# Substitutions in a minibinder against a DUF86 domain-containing protein

The target was a DUF86 domain-containing protein from Endozoicomonadaceae.

Target sequence: MDDVLLNKMAIIERCLARVDEEYCGHEEELMTNFTRQDAIILNIQRACQACIDMGNRTLALLKSQTVQESREVFDVLAEKKIISAELAHRMKMMVGFRNIAVHEYQRLDINIMKAVIEEHLGDLRFFGKTLLASQLD

Starting binder sequence: DEEEEEEFEDFADFLAFFLEIYFEELEKNPDDEEPEELIERFIEQLEDFFEMSGYDLEDVIEYLEKENQ

Backbone model:
């Protein structure tokens, strides 16, 4: 098992745990607690970057071309059948969310942030596990 | 310019995600009190995103249609 992939997977899990720690039990205060919002956004950003890093590492281990844009990594992984096209689509959407949220999270409807936390962060974990599983053969 | 193209693509993907979340929320509460209120909030947030970015809706739609082919 590649140590870089394992380390990035651990980062993903730690970041998701931090989001859960800041969110669960604090949902009512989330709208007004900007420190908690900042922590949540930062950890989503770090988890997304770790996913991108895992993707690039996986392509490097396959001796594939390196990609210049974070979005391309998901498309290339899908082209190589390592992840599904649906997962690639969801990962690109999450990276787009991360890039906008870092700069503009105060303008987001709080219900969008809650939906991401409750329903869409699992995609990051699933992505990392999918890449780790691809190494076992 | 690669940086500007990446920012547009990130905005378009974010908008697709926002639309997906919005439709999921509509499906959760089909009988609920006020679909008009949810629709109005959706439209207001969408307008904020385009005002914030300065991008054209038509350009974003064109990009997203390419991604689905």
């Amino acid at each position: 098992m590649d140590d870089v992939l394992l380390n990035k997977m651990a980062i993903i899990e730690r970041c998701l745990a931090r989001v859960d720690e800041e969110y669960c039990g604090h949902e009512e205060e989330l709208m007004t607690n900007f420190t908690r919002q900042d922590a949540i956004i930062l950890n989503i950003q770090r988890a997304c970057q770790a996913c991108i890093d895992m993707g690039n590492r996986t392509l490097a281990l396959l001796k594939s071309q390196t990609v210049q844009e974070s979005r391309e990594v998901f498309d290339v992984l899908a082209e190589k059948k390592i992840i599904s096209a649906e997962l690639a689509h969801r990962m690109k959407m999450m990276v787009g969310f991360r890039n906008i949220a870092v700069h503009e999270y105060q303008r987001l409807d709080i219900n969008i942030m809650k939906a991401v936390i409750e329903e869409h962060l699992g995609d990051l974990r699933f992505f990392g596990k999918t890449l780790l599983a691809s190494q076992l053969d | 310019d690669e940086e500007e193209e990446e920012e547009f693509e990130d905005f378009a993907d974010f908008l697709a995600f926002f639309l997906e979340i919005y439709f999921e929320e509509l499906e959760k509460n089909p009988d609920d009190e006020e679909p008009e209120e949810l629709i109005e909030r959706f439209i207001e947030q969408l307008e904020d995103f385009f005002e914030m970015s300065g991008y054209d809706l038509e350009d974003v739609i064109e990009y997203l249609e390419k991604e689905n082919q």

Every structure and every verdict on binding here came from computation, not from experiment.

## Glutamate 2 to aspartate

Changing the binder's glutamate 2 to aspartate, in its first helix, left predicted affinity about the same. The starting design had no reliable placement on the target, and the shorter acid found no lasting contact. The starting design remained the current lead.

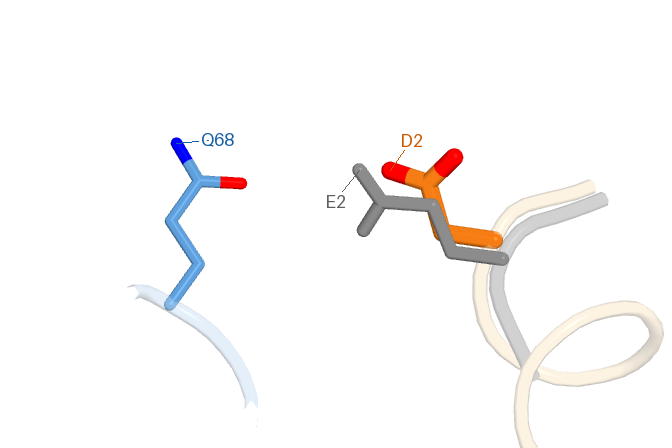
Glutamate 2 to aspartate, with the old side chain in gray, the new one in orange and target Gln68 in blue. Only one of the repeated predictions is pictured each time, with dashes for its possible hydrogen bonds; only those that persist from model to model count as bonds in the text.

## Aspartate 10 to glycine and alanine 16 to leucine

A mutant combining aspartate 10 to glycine with alanine 16 to leucine came out level in the prediction. Neither it nor the current lead docked convincingly, so these first-helix substitutions offered no contacts to interpret.

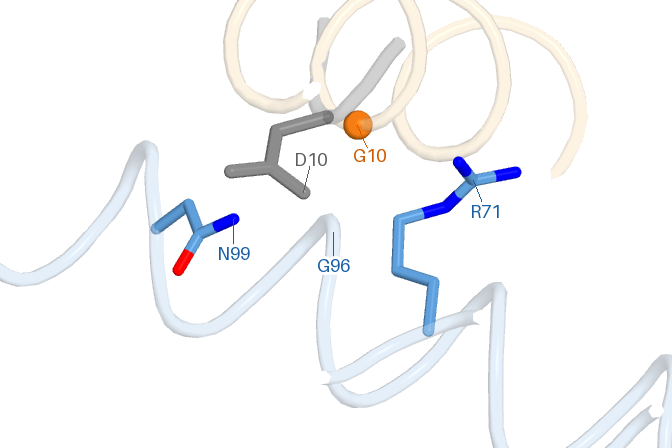
Aspartate 10 to glycine, with target Arg71, Gly96 and Asn99.

## Glutamate 20 to proline

Glutamate 20 to proline was predicted to weaken binding. Proline lacks a backbone hydrogen bond donor and may have disturbed the first helix, although no dependable pose was available to show it.

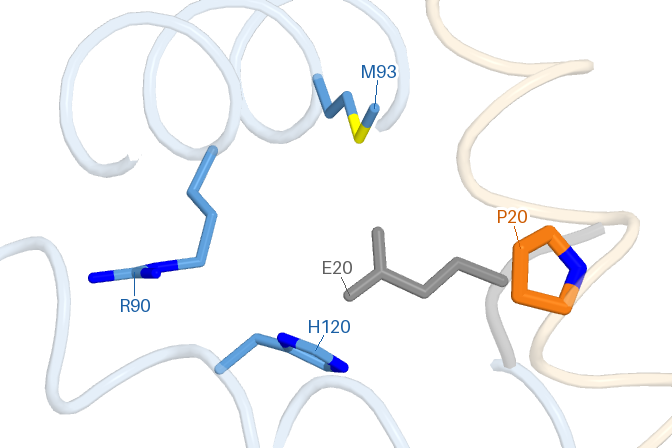
Glutamate 20 to proline, with target Arg90, Met93 and His120.

## Glutamate 20 to aspartate

Glutamate 20 to aspartate made little difference to predicted affinity. The binding mode stayed uncertain, but keeping the charge and an ordinary backbone appeared easier to tolerate than proline.

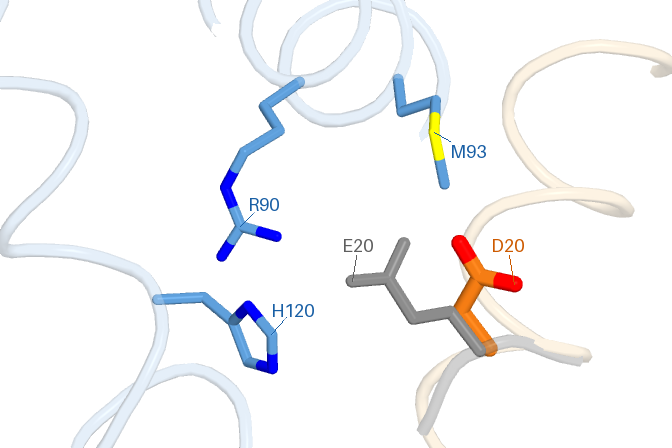
Glutamate 20 to aspartate, with target Arg90, Met93 and His120.

## Aspartate 10 to glutamate and isoleucine 21 to threonine

With aspartate 10 to glutamate and isoleucine 21 to threonine, predicted affinity was lower. Threonine removed hydrophobic surface from the first helix, but the substitutions came together and the pose was unresolved, so the cause stayed open.

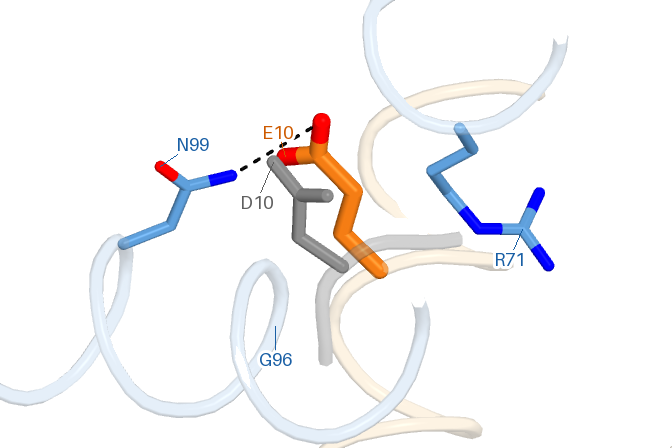
Aspartate 10 to glutamate, with target Arg71, Gly96 and Asn99.

## Glutamate 9 to threonine

The glutamate 9 to threonine mutant roughly tied with the current lead in the prediction. Removing this charge from the first helix did not settle the binder onto the target, and the starting sequence was retained.

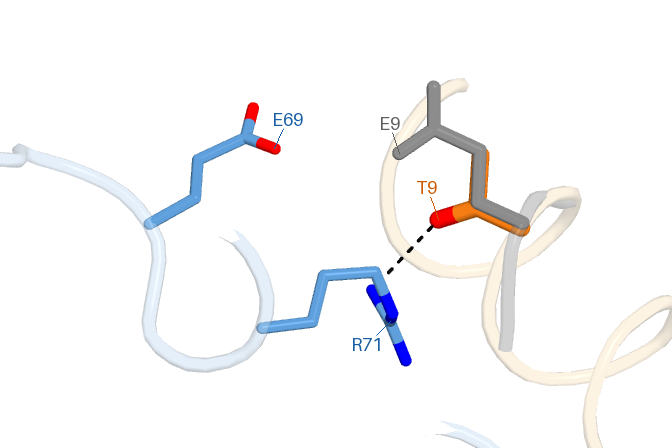
Glutamate 9 to threonine, with target Glu69 and Arg71.

## Aspartate 13 to phenylalanine

Aspartate 13 to phenylalanine was predicted to strengthen binding greatly. The binder now took up a defined position, with Phe13 in its first helix resting against target Arg71, His89, Lys92 and Met93.

Those basic neighbours might seem to call for an acid. However, arginine and lysine have long nonpolar stems, which together with methionine and the histidine ring probably made a good seat for an aromatic side chain. This mutant became the current lead.

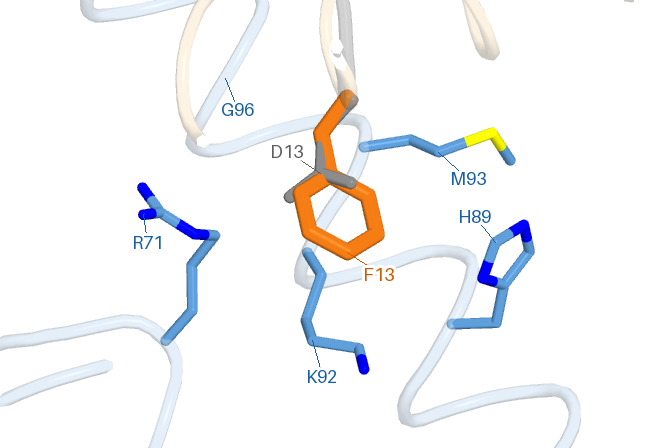
Aspartate 13 to phenylalanine, with target Arg71, His89, Lys92, Met93 and Gly96.

## Lysine 28 to phenylalanine

Lysine 28 to phenylalanine came out behind in the prediction. Binder Lys28, late in the first helix, had formed a salt bridge with target Glu119, whereas the ring found no consistent partner. The lost charge pair was the likely cost.

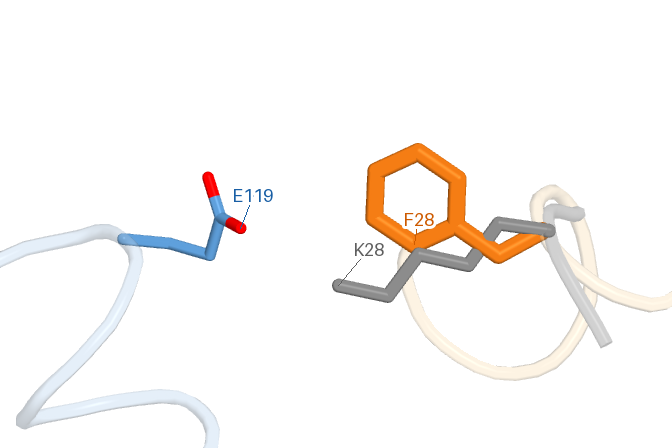
Lysine 28 to phenylalanine, with target Glu119.

## Aspartate 10 to asparagine and lysine 28 to tyrosine

Together, aspartate 10 to asparagine and lysine 28 to tyrosine were predicted to destabilize the complex severely, and the binder could no longer be placed reliably. Its Asp10 had made a salt bridge with target Arg71 and had both touched and hydrogen bonded to target Asn99. Neutralizing it along with Lys28 removed charge pairs at well-separated points on the helix, a plausible cause, though each substitution's share was unknown.

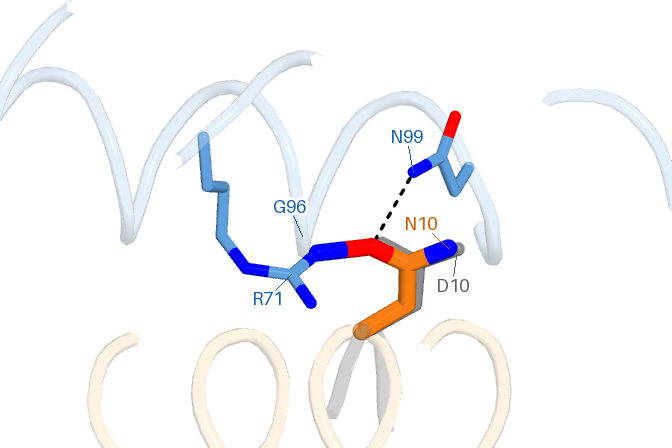
Aspartate 10 to asparagine, with target Arg71, Gly96 and Asn99.

## Alanine 16 to valine and phenylalanine 49 to valine

Pairing alanine 16 to valine with phenylalanine 49 to valine gave far lower predicted affinity. Binder residue 16 still lay against target Met93, but in the second helix Val49 only grazed target Leu108, where the ring had packed.

New contacts from binder Phe14, Glu20 and Met52 to target Gly96, Met93 and Arg107, respectively, did not compensate. Lost bulk or valine's low helix propensity at either site could have been responsible.

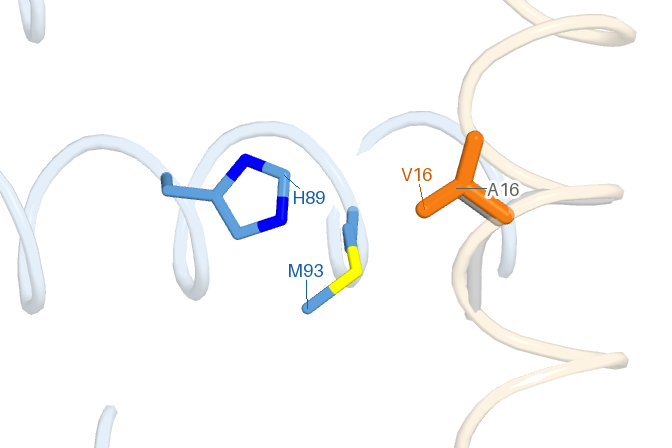
Alanine 16 to valine, with target His89 and Met93.

## Aspartate 48 to tyrosine

Aspartate 48 to tyrosine, in the second helix, was predicted to stabilize the complex. The aspartate's salt bridge with target Arg107 gave way to a ring that lay against target Glu104 and Arg107 and hydrogen bonded to Glu104. Binder Phe49 also gained contact with that glutamate. Broader packing with a polar tip apparently outweighed the charge pair, and Tyr48 joined Phe13 in the current lead.

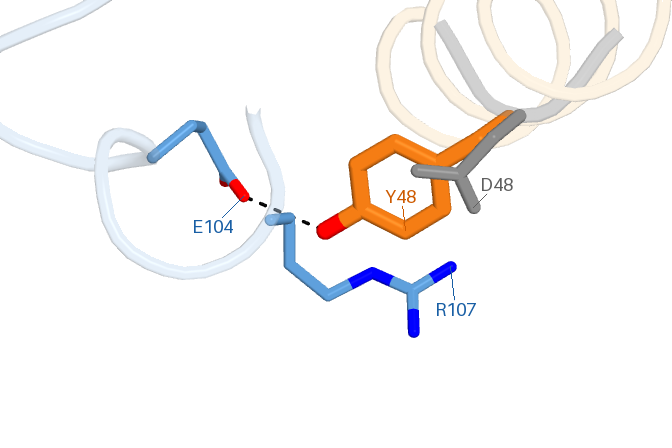
Aspartate 48 to tyrosine, with target Glu104 and Arg107.

## Tyrosine 22 to phenylalanine and phenylalanine 49 to tryptophan

Tyrosine 22 to phenylalanine plus phenylalanine 49 to tryptophan left predicted binding essentially unchanged. Binder residue 22 had no regular target partner in either form. Trp49 kept the contacts with target Ile100, Glu104 and Leu108 and added Arg107, but binder Tyr48 and Met52 stopped packing against target Glu104. Gains and losses may have cancelled, and neither substitution was kept.

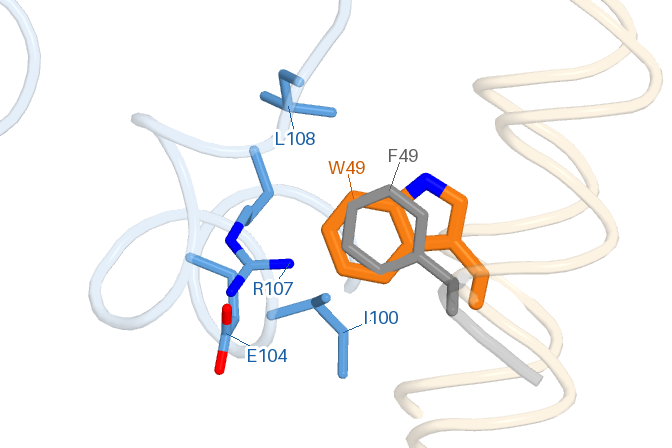
Phenylalanine 49 to tryptophan, with target Ile100, Glu104, Arg107 and Leu108.

## Tyrosine 22 to phenylalanine

On its own, tyrosine 22 to phenylalanine was neutral in the prediction and was set aside. Neither ring engaged the target consistently, which suggested that the hydroxyl had no role at the interface.

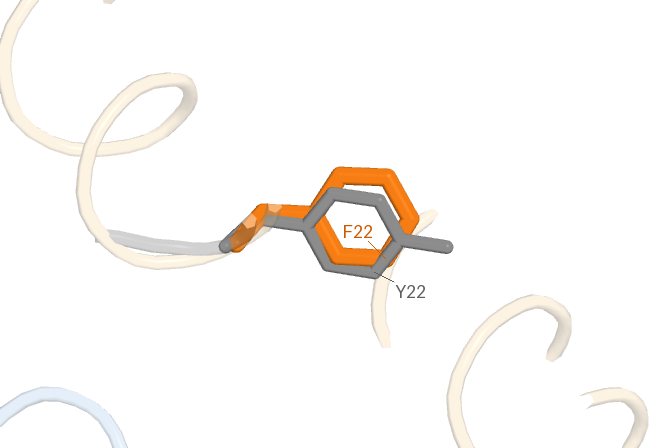
Tyrosine 22 to phenylalanine, with no target residue near enough to draw.

## Alanine 16 to glutamate and glutamate 25 to leucine

The mutant carrying alanine 16 to glutamate and glutamate 25 to leucine came out ahead in the prediction. Binder Glu16 preserved alanine's contact with target Met93 and reached target His89, adding packing and a hydrogen bond. Binder Asn68, in the third helix, also gained a hydrogen bond to that histidine.

Binder Glu25 had sat near the like-charged target Glu119, whereas Leu25 leaned on target Asn111, and binder Glu24 no longer crowded Glu119 either. Both new contacts and reduced repulsion may have helped, but neither substitution was tested alone. Both entered the current lead.

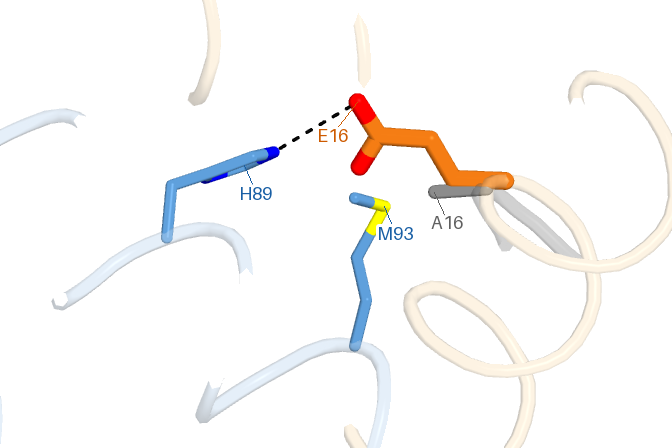
Alanine 16 to glutamate, with target His89 and Met93.

## Isoleucine 21 to alanine

Trimming isoleucine 21 to alanine lowered predicted affinity. Isoleucine had spanned target Ile112 and His120, while alanine reached only Ile112, and binder Phe49 lost contact with target Ile100. The larger side chain probably filled space that kept the helices well seated.

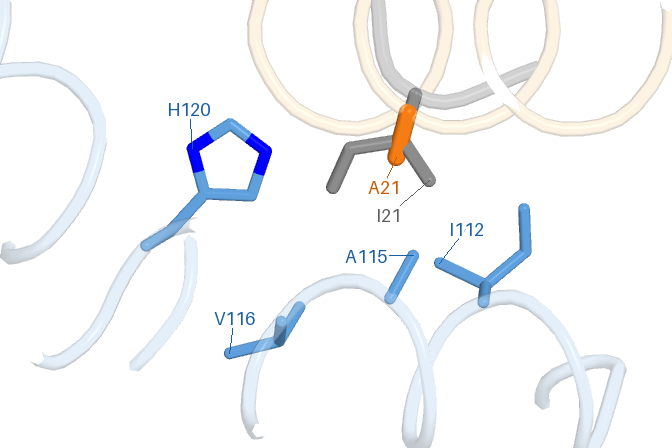
Isoleucine 21 to alanine, with target Ile112, Ala115, Val116 and His120.

## Methionine 52 to lysine

Methionine 52 to lysine, in the second helix, had no clear effect on predicted binding and was not adopted. Lysine lay against target Glu104 as methionine had and added a salt bridge, whose value may have been offset by the cost of stripping water from the charges.

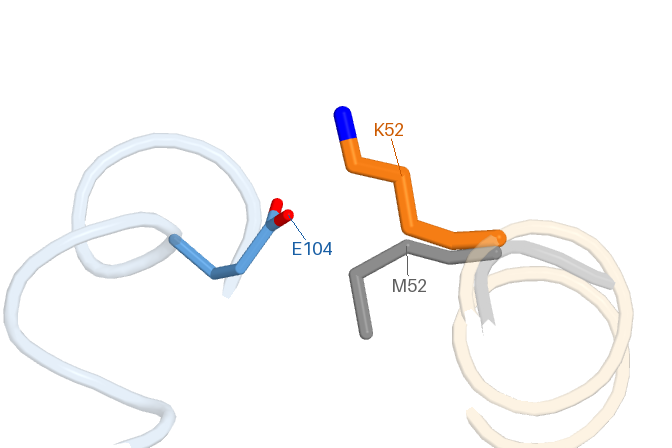
Methionine 52 to lysine, with target Glu104.

## Aspartate 32 to proline

After the substitution of aspartate 32 to proline, predicted affinity held steady. Proline can stiffen a loop such as this one, but neither residue made a persistent target contact, and the current lead stood.

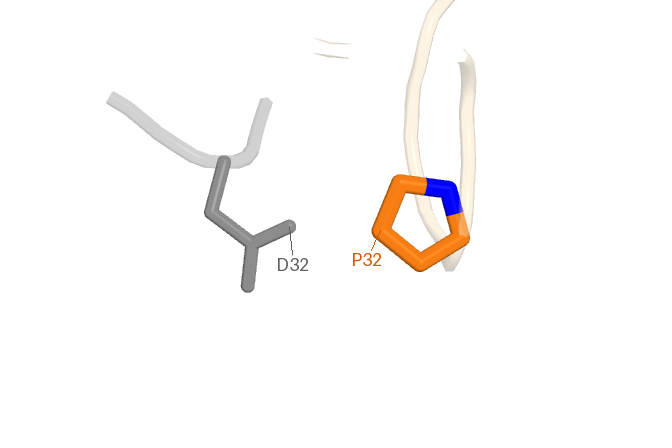
Aspartate 32 to proline, with the old binder overlaid on the new pose and no target residue near enough to draw.

## Glutamate 6 to arginine and phenylalanine 11 to leucine

Combining glutamate 6 to arginine with phenylalanine 11 to leucine was predicted to weaken binding sharply. Locally, both looked attractive: binder Arg6 turned a like-charge approach to target Glu69 into a salt bridge, and Leu11 packed against target Ile100, which Phe11 had only brushed. Binder Asp10 also gained contact with that isoleucine.

However, the backbone hydrogen bond linking binder Glu6 and target Arg71 disappeared, as did the packing of binder Phe18 against target Leu108 and the bond from binder Asn68 to target His89. These scattered losses may have dominated, though they could not be assigned to either substitution.

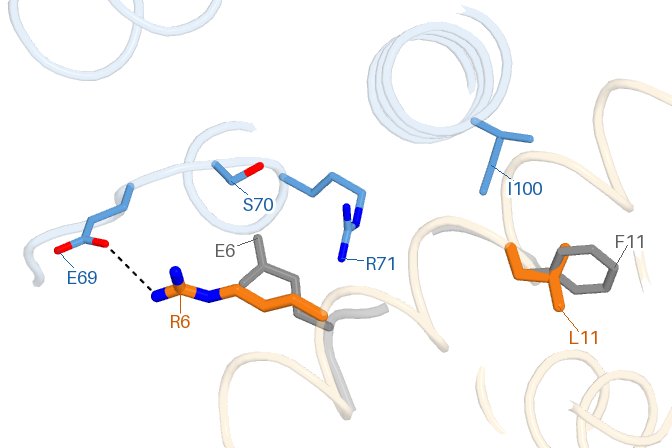
Glutamate 6 to arginine and phenylalanine 11 to leucine, with target Glu69, Ser70, Arg71 and Ile100.

## Methionine 52 to arginine

Methionine 52 to arginine drew about even with the current lead in the prediction and was not kept. Like lysine, arginine maintained the packing and formed a salt bridge with target Glu104, suggesting that a charge pair here brought little net benefit.

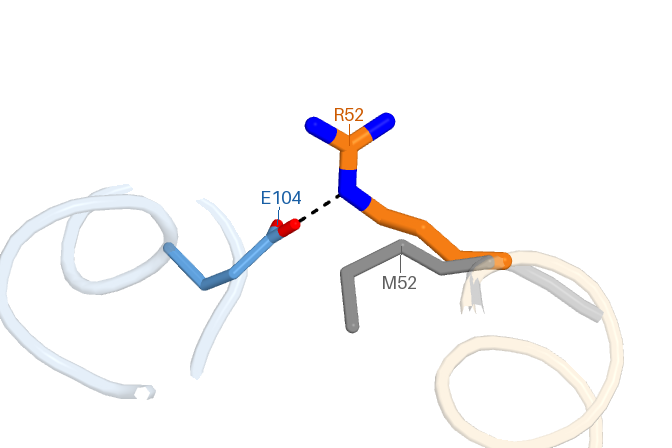
Methionine 52 to arginine, with target Glu104.

## The resulting design

The best design overall carried aspartate 13 to phenylalanine, alanine 16 to glutamate, glutamate 25 to leucine and aspartate 48 to tyrosine. Its predicted affinity was far higher than that of the start, and its interface was modelled with confidence.

Final binder sequence: DEEEEEEFEDFAFFLEFFLEIYFELLEKNPDDEEPEELIERFIEQLEYFFEMSGYDLEDVIEYLEKENQ

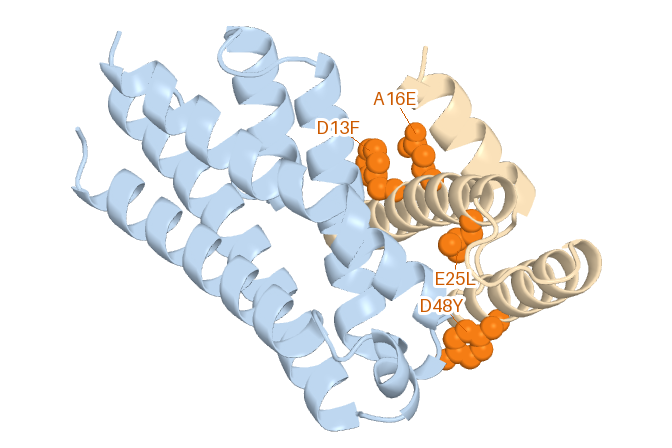
The whole final complex, with the target in pale blue, the binder in pale orange and the side chains that differ from the start as orange spheres.

## What this target wants from a binder

The predictions favored a first helix with a broad aromatic and hydrophobic face. Binder Phe13, against target Arg71, His89, Lys92 and Met93, gave the largest gain, and position 21 did better with isoleucine than alanine. Binder Phe14, Phe17 and Phe18, never substituted, covered a surface including target Phe97, Leu108, Ile112 and Val116. On the second helix, the models preferred tyrosine at 48, beside target Glu104 and Arg107, and accepted either phenylalanine or tryptophan at 49.

Around that core, the favored design had an acid at 10 facing target Arg71, and Glu16 and Leu25 as a pair, the first bonding to target His89 and the second replacing an acid near target Glu119. Lysine was preferred to an aromatic ring at 28, although its salt bridge was not among the final contacts.

The predictions argued against proline at helical position 20, against shrinking hydrophobic interface residues, and against the paired substitutions at 6 and 11. An added salt bridge was no guarantee of higher predicted affinity, so each substitution had to be judged by what happened across the whole interface.